A methionine sits just past a cluster of glutamates on one helix of our target, a greasy side chain in acidic company. The target is UPF0435 protein Bcell_2532, from Bacillaceae, and the binder is a nanobody.

Target sequence: MNTKEHTRENLSAMIEEIKKKLQIVNAGAMKAEHYSLDRFSDVEELYEMVMKKSNFSVSEMDAIVTELGNLRDK

Starting nanobody: EVQLVESGGGLVQPGGSLRLSCAASGFNLYIRGQSWVRQAPGKGLEWIGRIPFEDETDYNPSLKSLVTISRDNSKNTLYLQMNSLRAEDTATYYCARIRRRRPEMDYWGQGTTVTVSS

Folding the sequences together gives this model.
């Protein structure tokens, strides 16, 4: 289902699946607890985009990682 | 914080051309997608076109021959090139971040005003 309930469990799962698909090895800065439920829809949209694509250029990977940083709690 | 700032509006004569800019911050504009929308005085919003992450630029068919949307990723800036301007193109022009799944715009700029007049 592309639309999810706004829960910590679903938010955490989306963050972890993004990290896994992009093969992000240094995961310390992208822990799920650093993301607020207030940003759930923005995370969900990024998640759906990442999961639909088969390939990412270096430029696209950098943009996705930067966007994850923009979505983090300060 | 997400911010969009339009610029480049002003007074232009009929038949003239103008390029508007939309500087984005707090997100990568080609990751999230963007639209240009305008509102003539006393009128509703009119969609001009969009440039989404995974798809080609898409235009309002009635404006397609007059406008070109482009972006410069190194500057995180969206552009609207308008040609052969007419009085009916007088409007406030907005850029907005678009939602992927719904035709909904969640962040808007303040707008830049274009006046086409002799």
């Amino acid at each position: 289902m592309n639309t999810k309930e706004h829960t910590r469990e679903n938010l955490s799962a989306m963050i972890e699946e993004i990290k896994k698909k992009l093969q992000i090895v240094n995961a310390g800065a992208m822990k799920a607890e650093h993301y607020s439920l207030d940003r759930f829809s923005d995370v969900e949209e990024l998640y759906e985009m990442v999961m639909k694509k088969s390939n990412f250029s270096v430029s696209e990977m950098d943009a996705i990682v930067t966007e994850l940083g923009n979505l983090r709690d300060k | 914080e997400v911010q969009l700032v339009e610029s480049g509006g002003g007074l232009v004569q009929p038949g003239g051309s103008l390029r508007l800019s939309c500087a984005a911050s707090g997100f990568n504009l080609y990751i999230r997608g963007q639209s240009w929308v305008r509102q003539a005085p006393g009128k509703g919003l009119e969609w001009i076109g969009r440039i989404p992450f995974e798809d080609e630029t898409d235009y309002n068919p009635s404006l397609k021959s007059l406008v070109t949307i482009s972006r410069d990723n190194s500057k995180n800036t969206l552009y609207l090139q308008m040609n052969s301007l007419r009085a009916e193109d007088t409007a406030t022009y907005y850029c907005a971040r678009i939602r992927r799944r719904r035709p909904e715009m969640d962040y808007w700029g303040q707008g830049t005003t274009v006046t086409v007049s002799s």

Every structure and outcome here is computed, and none has been measured at the bench. The starting design has no reliable docked position, and it is the incumbent until a variant beats it. Each trial mutates the incumbent and is compared with it. Residues are numbered sequentially along each chain, without an antibody numbering scheme.

The first trial, R99H in CDR3, is predicted to leave the nanobody less able to bind. Histidine is shorter than arginine and mostly uncharged, but neither version settles on the target, so there are no contacts to explain the drop. The starting design stays.

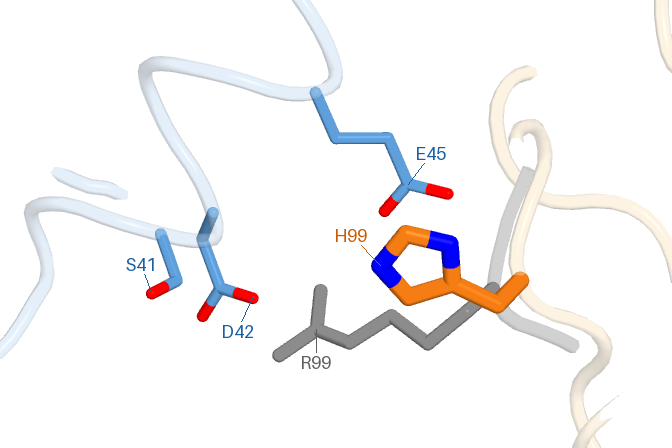
R99H near target Ser41, Asp42 and Glu45, with the old side chain in gray, the new one in orange and target residues in blue. Throughout, dashed lines are the polar contacts of just the one model drawn; the text follows the consensus of the predictions, so the two can differ.

Next, N28V in CDR1 and F53D in CDR2 raise predicted binding sharply. The nanobody now has a defined pose, in which its Val28 rests against target Ala63, Thr66 and Glu67 and hydrogen-bonds to Glu67 through its backbone. Its Asp53 makes no lasting contact. A compact nonpolar side chain plausibly suits that helix face, though the mutations arrive together and neither can claim the credit. Both carry forward.

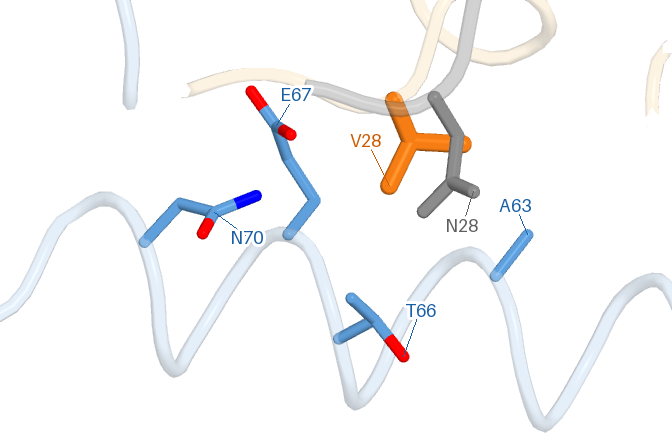
N28V beside target Ala63, Thr66, Glu67 and Asn70.

For I31V, the computed effect on binding is strongly unfavorable. In the incumbent, Ile31 of CDR1 nestles among target Leu46, Met49, Ala63, Ile64 and Glu67, a mostly hydrophobic patch. Valine is just one carbon smaller, yet the variant has no dependable pose, which suggests that the patch needs filling. Ile31 stays.

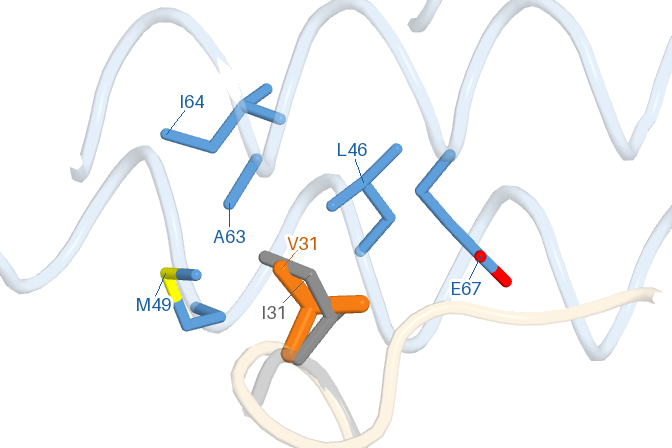
I31V among target Leu46, Met49, Ala63, Ile64 and Glu67.

G26L with R99T is flagged for a large predicted loss of affinity. The binder's Gly26 only grazes target Asn70, while its Arg99 forms salt bridges with target Asp42 and Glu45. The variant cannot be placed with confidence and is dropped. Threonine has no charge to offer those acids, and leucine may crowd a spot that suits glycine, so either could be responsible.

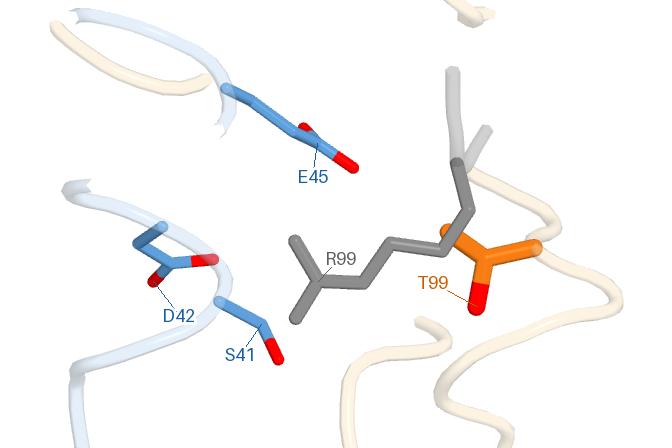
R99T laid onto the incumbent's pose, near target Ser41, Asp42 and Glu45.

The variant with V28L and R99K is expected to be far less able to bind. Both swaps are conservative, but with them the pose becomes uncertain. Leucine may be too long for the place where the binder's Val28 meets target Ala63, Thr66 and Glu67. Lysine keeps the charge of Arg99 but lacks its broad guanidinium tip, which may help span target Asp42 and Glu45. The incumbent holds.

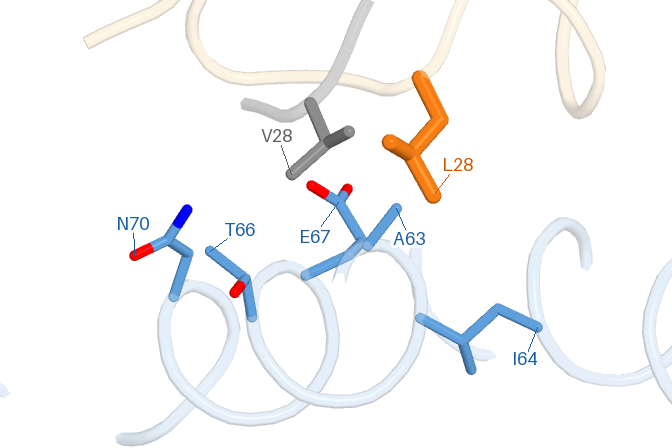
V28L beside target Ala63, Ile64, Thr66, Glu67 and Asn70.

Here Y30S and D55G lower modelled binding steeply. The incumbent's Tyr30 leans on target Glu60 and hydrogen-bonds to it, whereas its Asp55 has no regular partner. The variant has no clear docking position. Losing the tyrosine's reach is the more obvious explanation, although this trial cannot separate the mutations. The pair is discarded.

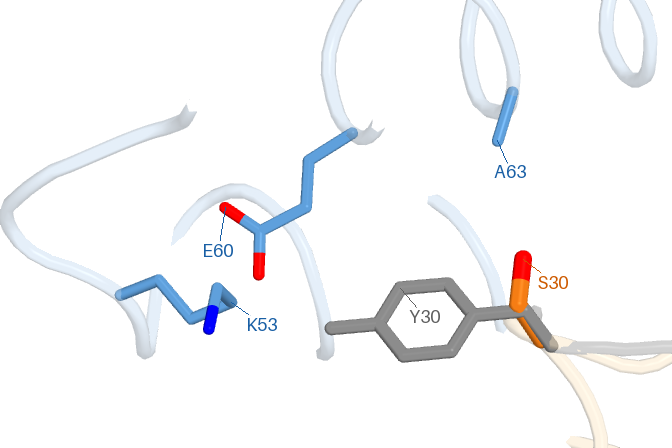
Y30S laid onto the incumbent's pose, near target Lys53, Glu60 and Ala63.

The predicted effect of Y30H, R99Y and R101K together is very unfavorable. In the incumbent, Tyr30 meets target Glu60, Arg99 pairs with target Asp42 and Glu45, and Arg101 pairs with target Glu44 and Glu48. The mutations shrink a ring, remove a charge and shorten a basic side chain, and no trustworthy pose remains to show which matters most. None is kept.

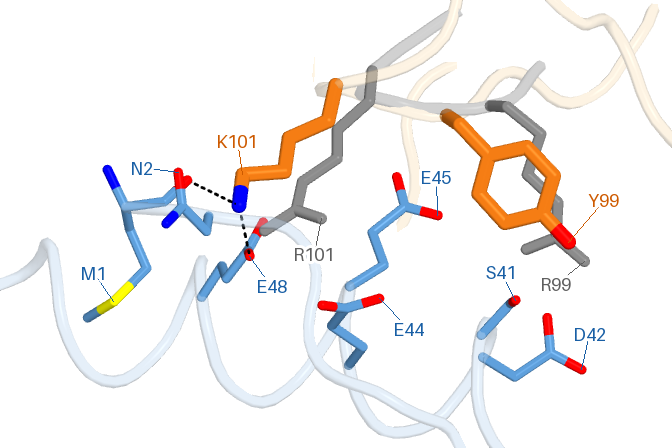
R101K and R99Y near target Ser41, Asp42, Glu44, Glu45 and Glu48.

For R32Q with R97Y, the prediction points to a large loss of affinity. The binder's Arg32 forms salt bridges with target Glu45 and Glu67 and hydrogen-bonds to the backbone of target Asp42, whose side chain pairs with the binder's Arg97. Both replacements are neutral, and the variant fails to dock convincingly. Taking this much positive charge away from an acidic surface is a plausible cause. The incumbent is unchanged.

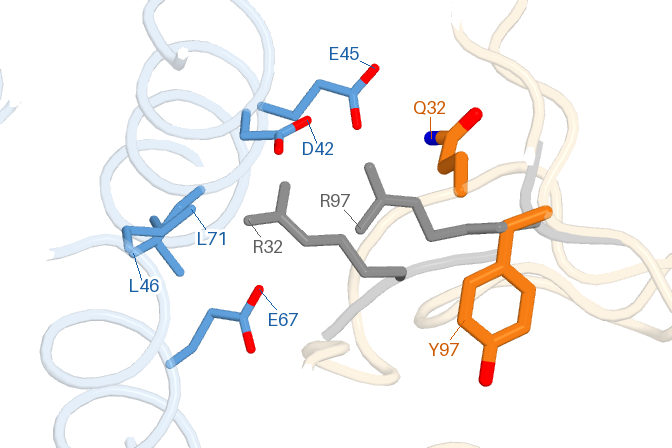
R32Q and R97Y laid onto the incumbent's pose, near target Asp42, Glu45 and Glu67.

Combining R32Y, E54D and D106V is predicted to leave the nanobody better able to bind. Its Tyr32 gives up the arginine's salt bridges but lies against target Glu45 and Glu67, hydrogen-bonding to the latter. Its Asp54 pairs with target Lys52, where Glu54 had no stable contact. Its Val106 has no regular partner, but removes a negative charge that sat close to target Asp42.

The neighbors adjust too. The binder's Tyr30 reaches target Met49, its Asp53 pairs with target Lys52, and its Arg100 hydrogen-bonds to the backbone of target Glu45, while its Arg99 loses its salt bridges. Added packing and reduced repulsion may both contribute. All three mutations enter the incumbent.

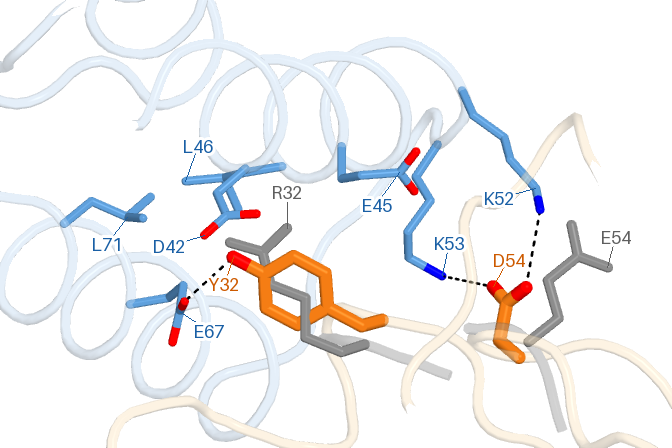
R32Y and E54D with target residues including Glu45, Lys52 and Glu67.

Y30K with R100Y lowers computed binding. The binder's Lys30 merely brushes target Ser59 and Glu60, without the tyrosine's packing or hydrogen bond. Its Tyr100 spreads over target Glu45, Glu48, Met49 and Lys52, but forfeits the arginine's salt bridges to those glutamates. Elsewhere, the binder's Arg97 and Arg102 gain salt bridges, while its Asp53 and Asp54 let go of target Lys52 and its Arg101 leaves target Glu44. The new contacts apparently do not repay the losses, and the incumbent stays.

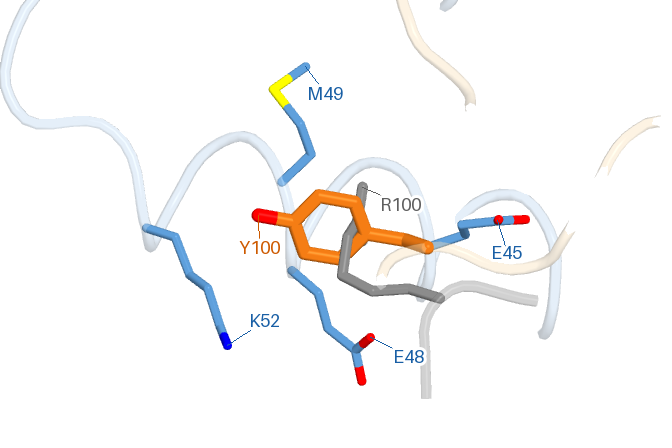
R100Y against target Glu45, Glu48, Met49 and Lys52.

G33A has a favorable predicted effect on binding. Neither glycine nor alanine at this CDR1 position keeps contact with the target, and the binder's Arg101 loses its salt bridge to target Glu44, so the contacts do not explain the gain. Alanine might steady the backbone beside the binder's Ile31 and Tyr32. It carries forward.

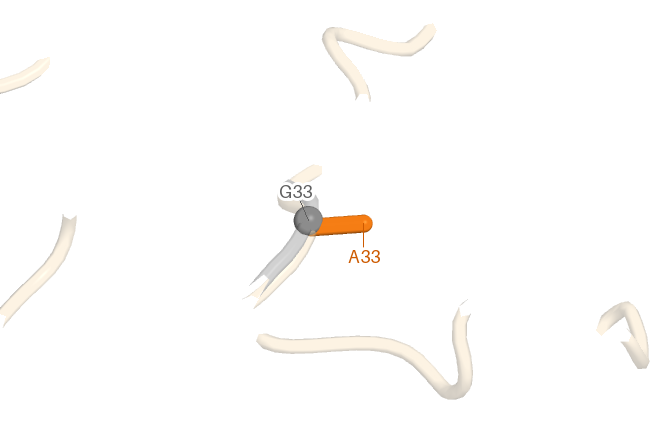
G33A, with no target residue close enough to be drawn.

D55G with P103G is flagged for a predicted gain in affinity. Neither position engages the target consistently, before or after, though the binder's Arg100 now presses against target Glu45. Glycine allows backbone shapes that other residues resist, so CDR2 or CDR3 may settle more comfortably. Both mutations are kept, which also makes Y30S the likelier culprit in its earlier pairing with D55G.

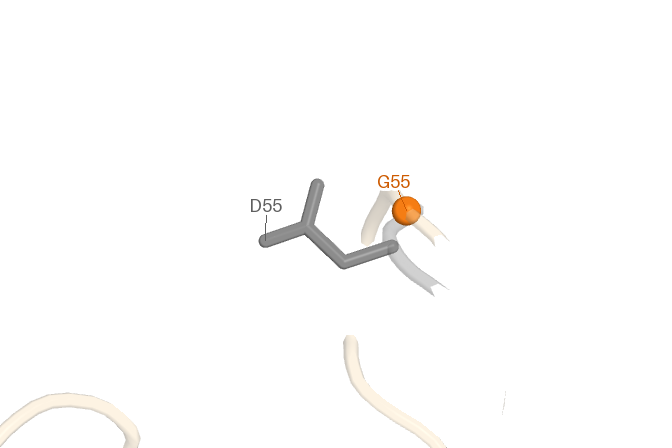
D55G, with no target residue near enough to appear.

The variant carrying V28N, Y30Q and R101K is expected to bind much less well. Its Asn28 keeps the backbone hydrogen bond to target Glu67 and adds a bond to the backbone of target Ala63, but loses the valine's packing. Its Gln30 only skims the surface, where tyrosine lay on target Met49 and Glu60. Its Lys101 preserves the salt bridge to target Glu48. In CDR2, Asp53 gains contact with target Met49 and Asp54 parts from target Lys52. Lost CDR1 packing seems the likeliest cause, and the incumbent remains.

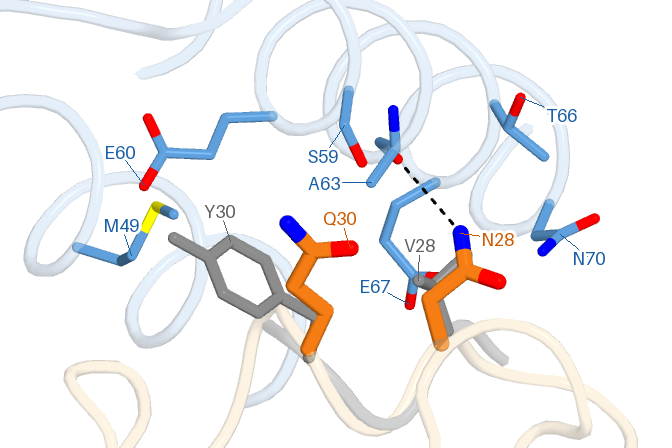
V28N and Y30Q near target Met49, Glu60, Ala63, Thr66 and Glu67.

Here Y32F and R101F cut predicted binding sharply. The binder's Phe32 still sits against target Glu45 and Glu67, but has no hydroxyl to hydrogen-bond with Glu67. Its Phe101 hardly reaches target Glu48, where arginine made a salt bridge. The binder's Tyr30 and Arg100 also lose packing on target Met49 and Glu45, respectively. Bare rings seem poor substitutes for polar partners to these acids, though the blame cannot be divided. Both are dropped.

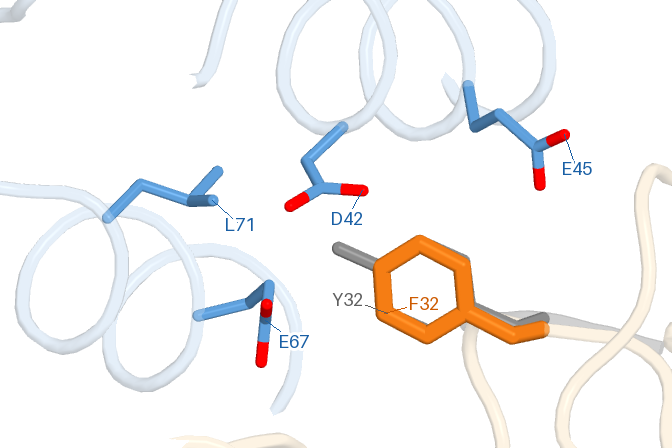
Y32F near target Asp42, Glu45, Glu67 and Leu71.

For R99E with R100K, the modelled effect on binding is heavily unfavorable. The binder's Glu99 still hydrogen-bonds to target Ser41, but loses the packing there and brings negative charge to an acidic region. Its Lys100 has a backbone hydrogen bond to target Glu45 and remains near the like-charged target Lys52, without the arginine's salt bridges to Glu45 and Glu48. Its Tyr107 also loses a hydrogen bond to target Asp42. Poorer charge pairing probably contributes, and the incumbent stands.

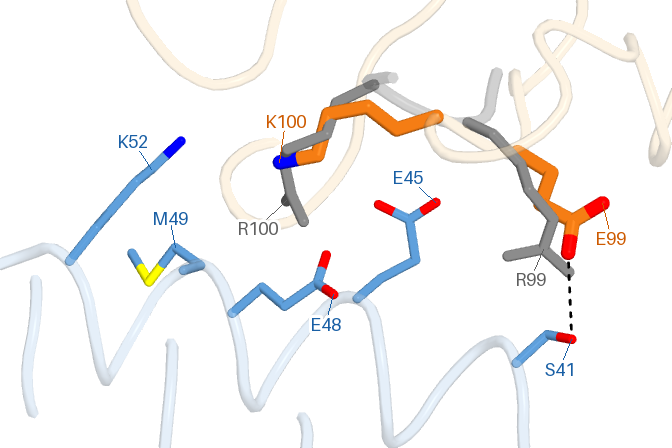
R100K and R99E near target Ser41, Glu45, Glu48, Met49 and Lys52.

With I31F and R101L, the prediction signals a loss of affinity. The binder's Phe31 touches the same hydrophobic patch as isoleucine, but its Val28 slips off target Ala63, perhaps nudged by the larger ring. Its Leu101 abandons the salt bridge to target Glu48, and its Arg100 loses the one to target Glu45. Crowding, lost charge or both could explain the result, and neither mutation is kept.

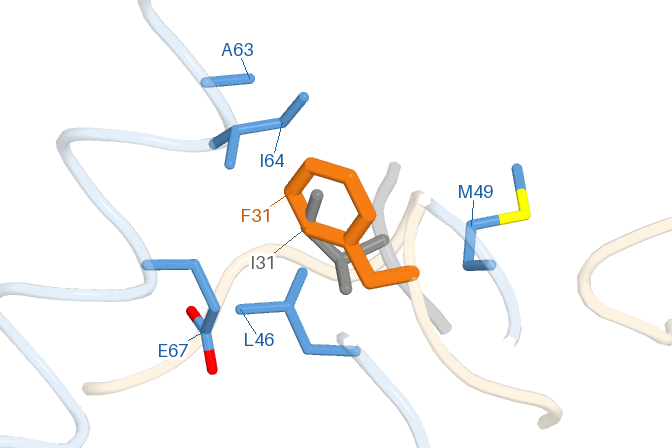
I31F among target Leu46, Met49, Ala63, Ile64 and Glu67.

The best design overall is the incumbent from the twelfth trial, carrying N28V, R32Y, G33A, F53D, E54D, D55G, P103G and D106V. It ranks far above the start in predicted binding, with moderate confidence in its modelled interface.

Final nanobody: EVQLVESGGGLVQPGGSLRLSCAASGFVLYIYAQSWVRQAPGKGLEWIGRIPDDGETDYNPSLKSLVTISRDNSKNTLYLQMNSLRAEDTATYYCARIRRRRGEMVYWGQGTTVTVSS

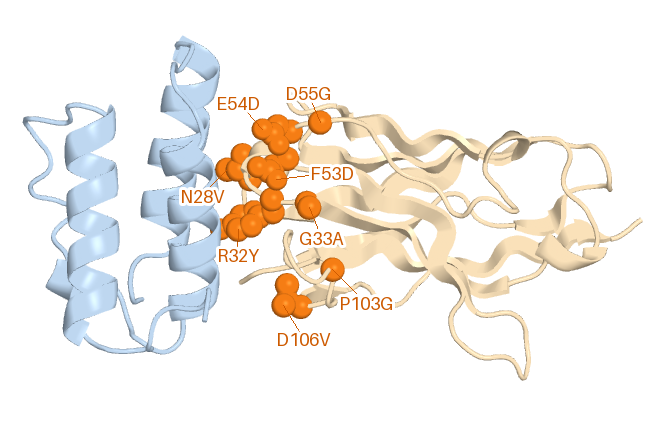
The final complex, with the target in pale blue, the binder in pale orange and side chains that differ from the start as orange spheres.

Against this target, the predictions favor a closely fitted CDR1. That means a compact valine at binder position 28 against target Ala63, Thr66 and Glu67, and isoleucine at 31 in the patch around target Leu46, Met49 and Ile64. Tyrosines at 30 and 32 combine packing with hydrogen bonds to target Glu60 and Glu67.

Around that core, they favor complementary charge. In CDR3, Arg97 pairs with target Asp42, Arg100 with target Glu45 and Glu48, and Arg101 with target Glu48, while the binder's Arg99 and Tyr107 hydrogen-bond to target Ser41 and Asp42. In CDR2, aspartates at 53 and 54 meet target Lys52. Away from the contacts, alanine at binder position 33 helps on its own, while glycines at 55 and 103 and valine at 106 are supported only in combinations.

The predictions argue most directly against shrinking the binder's Ile31. Mostly on the evidence of combined mutations, they also discourage enlarging Val28 or Ile31, trading CDR1 packing for flexible polar side chains, removing the hydroxyl of Tyr32, placing an acid beside target Asp42, and replacing the interface arginines of CDR3, even with lysine.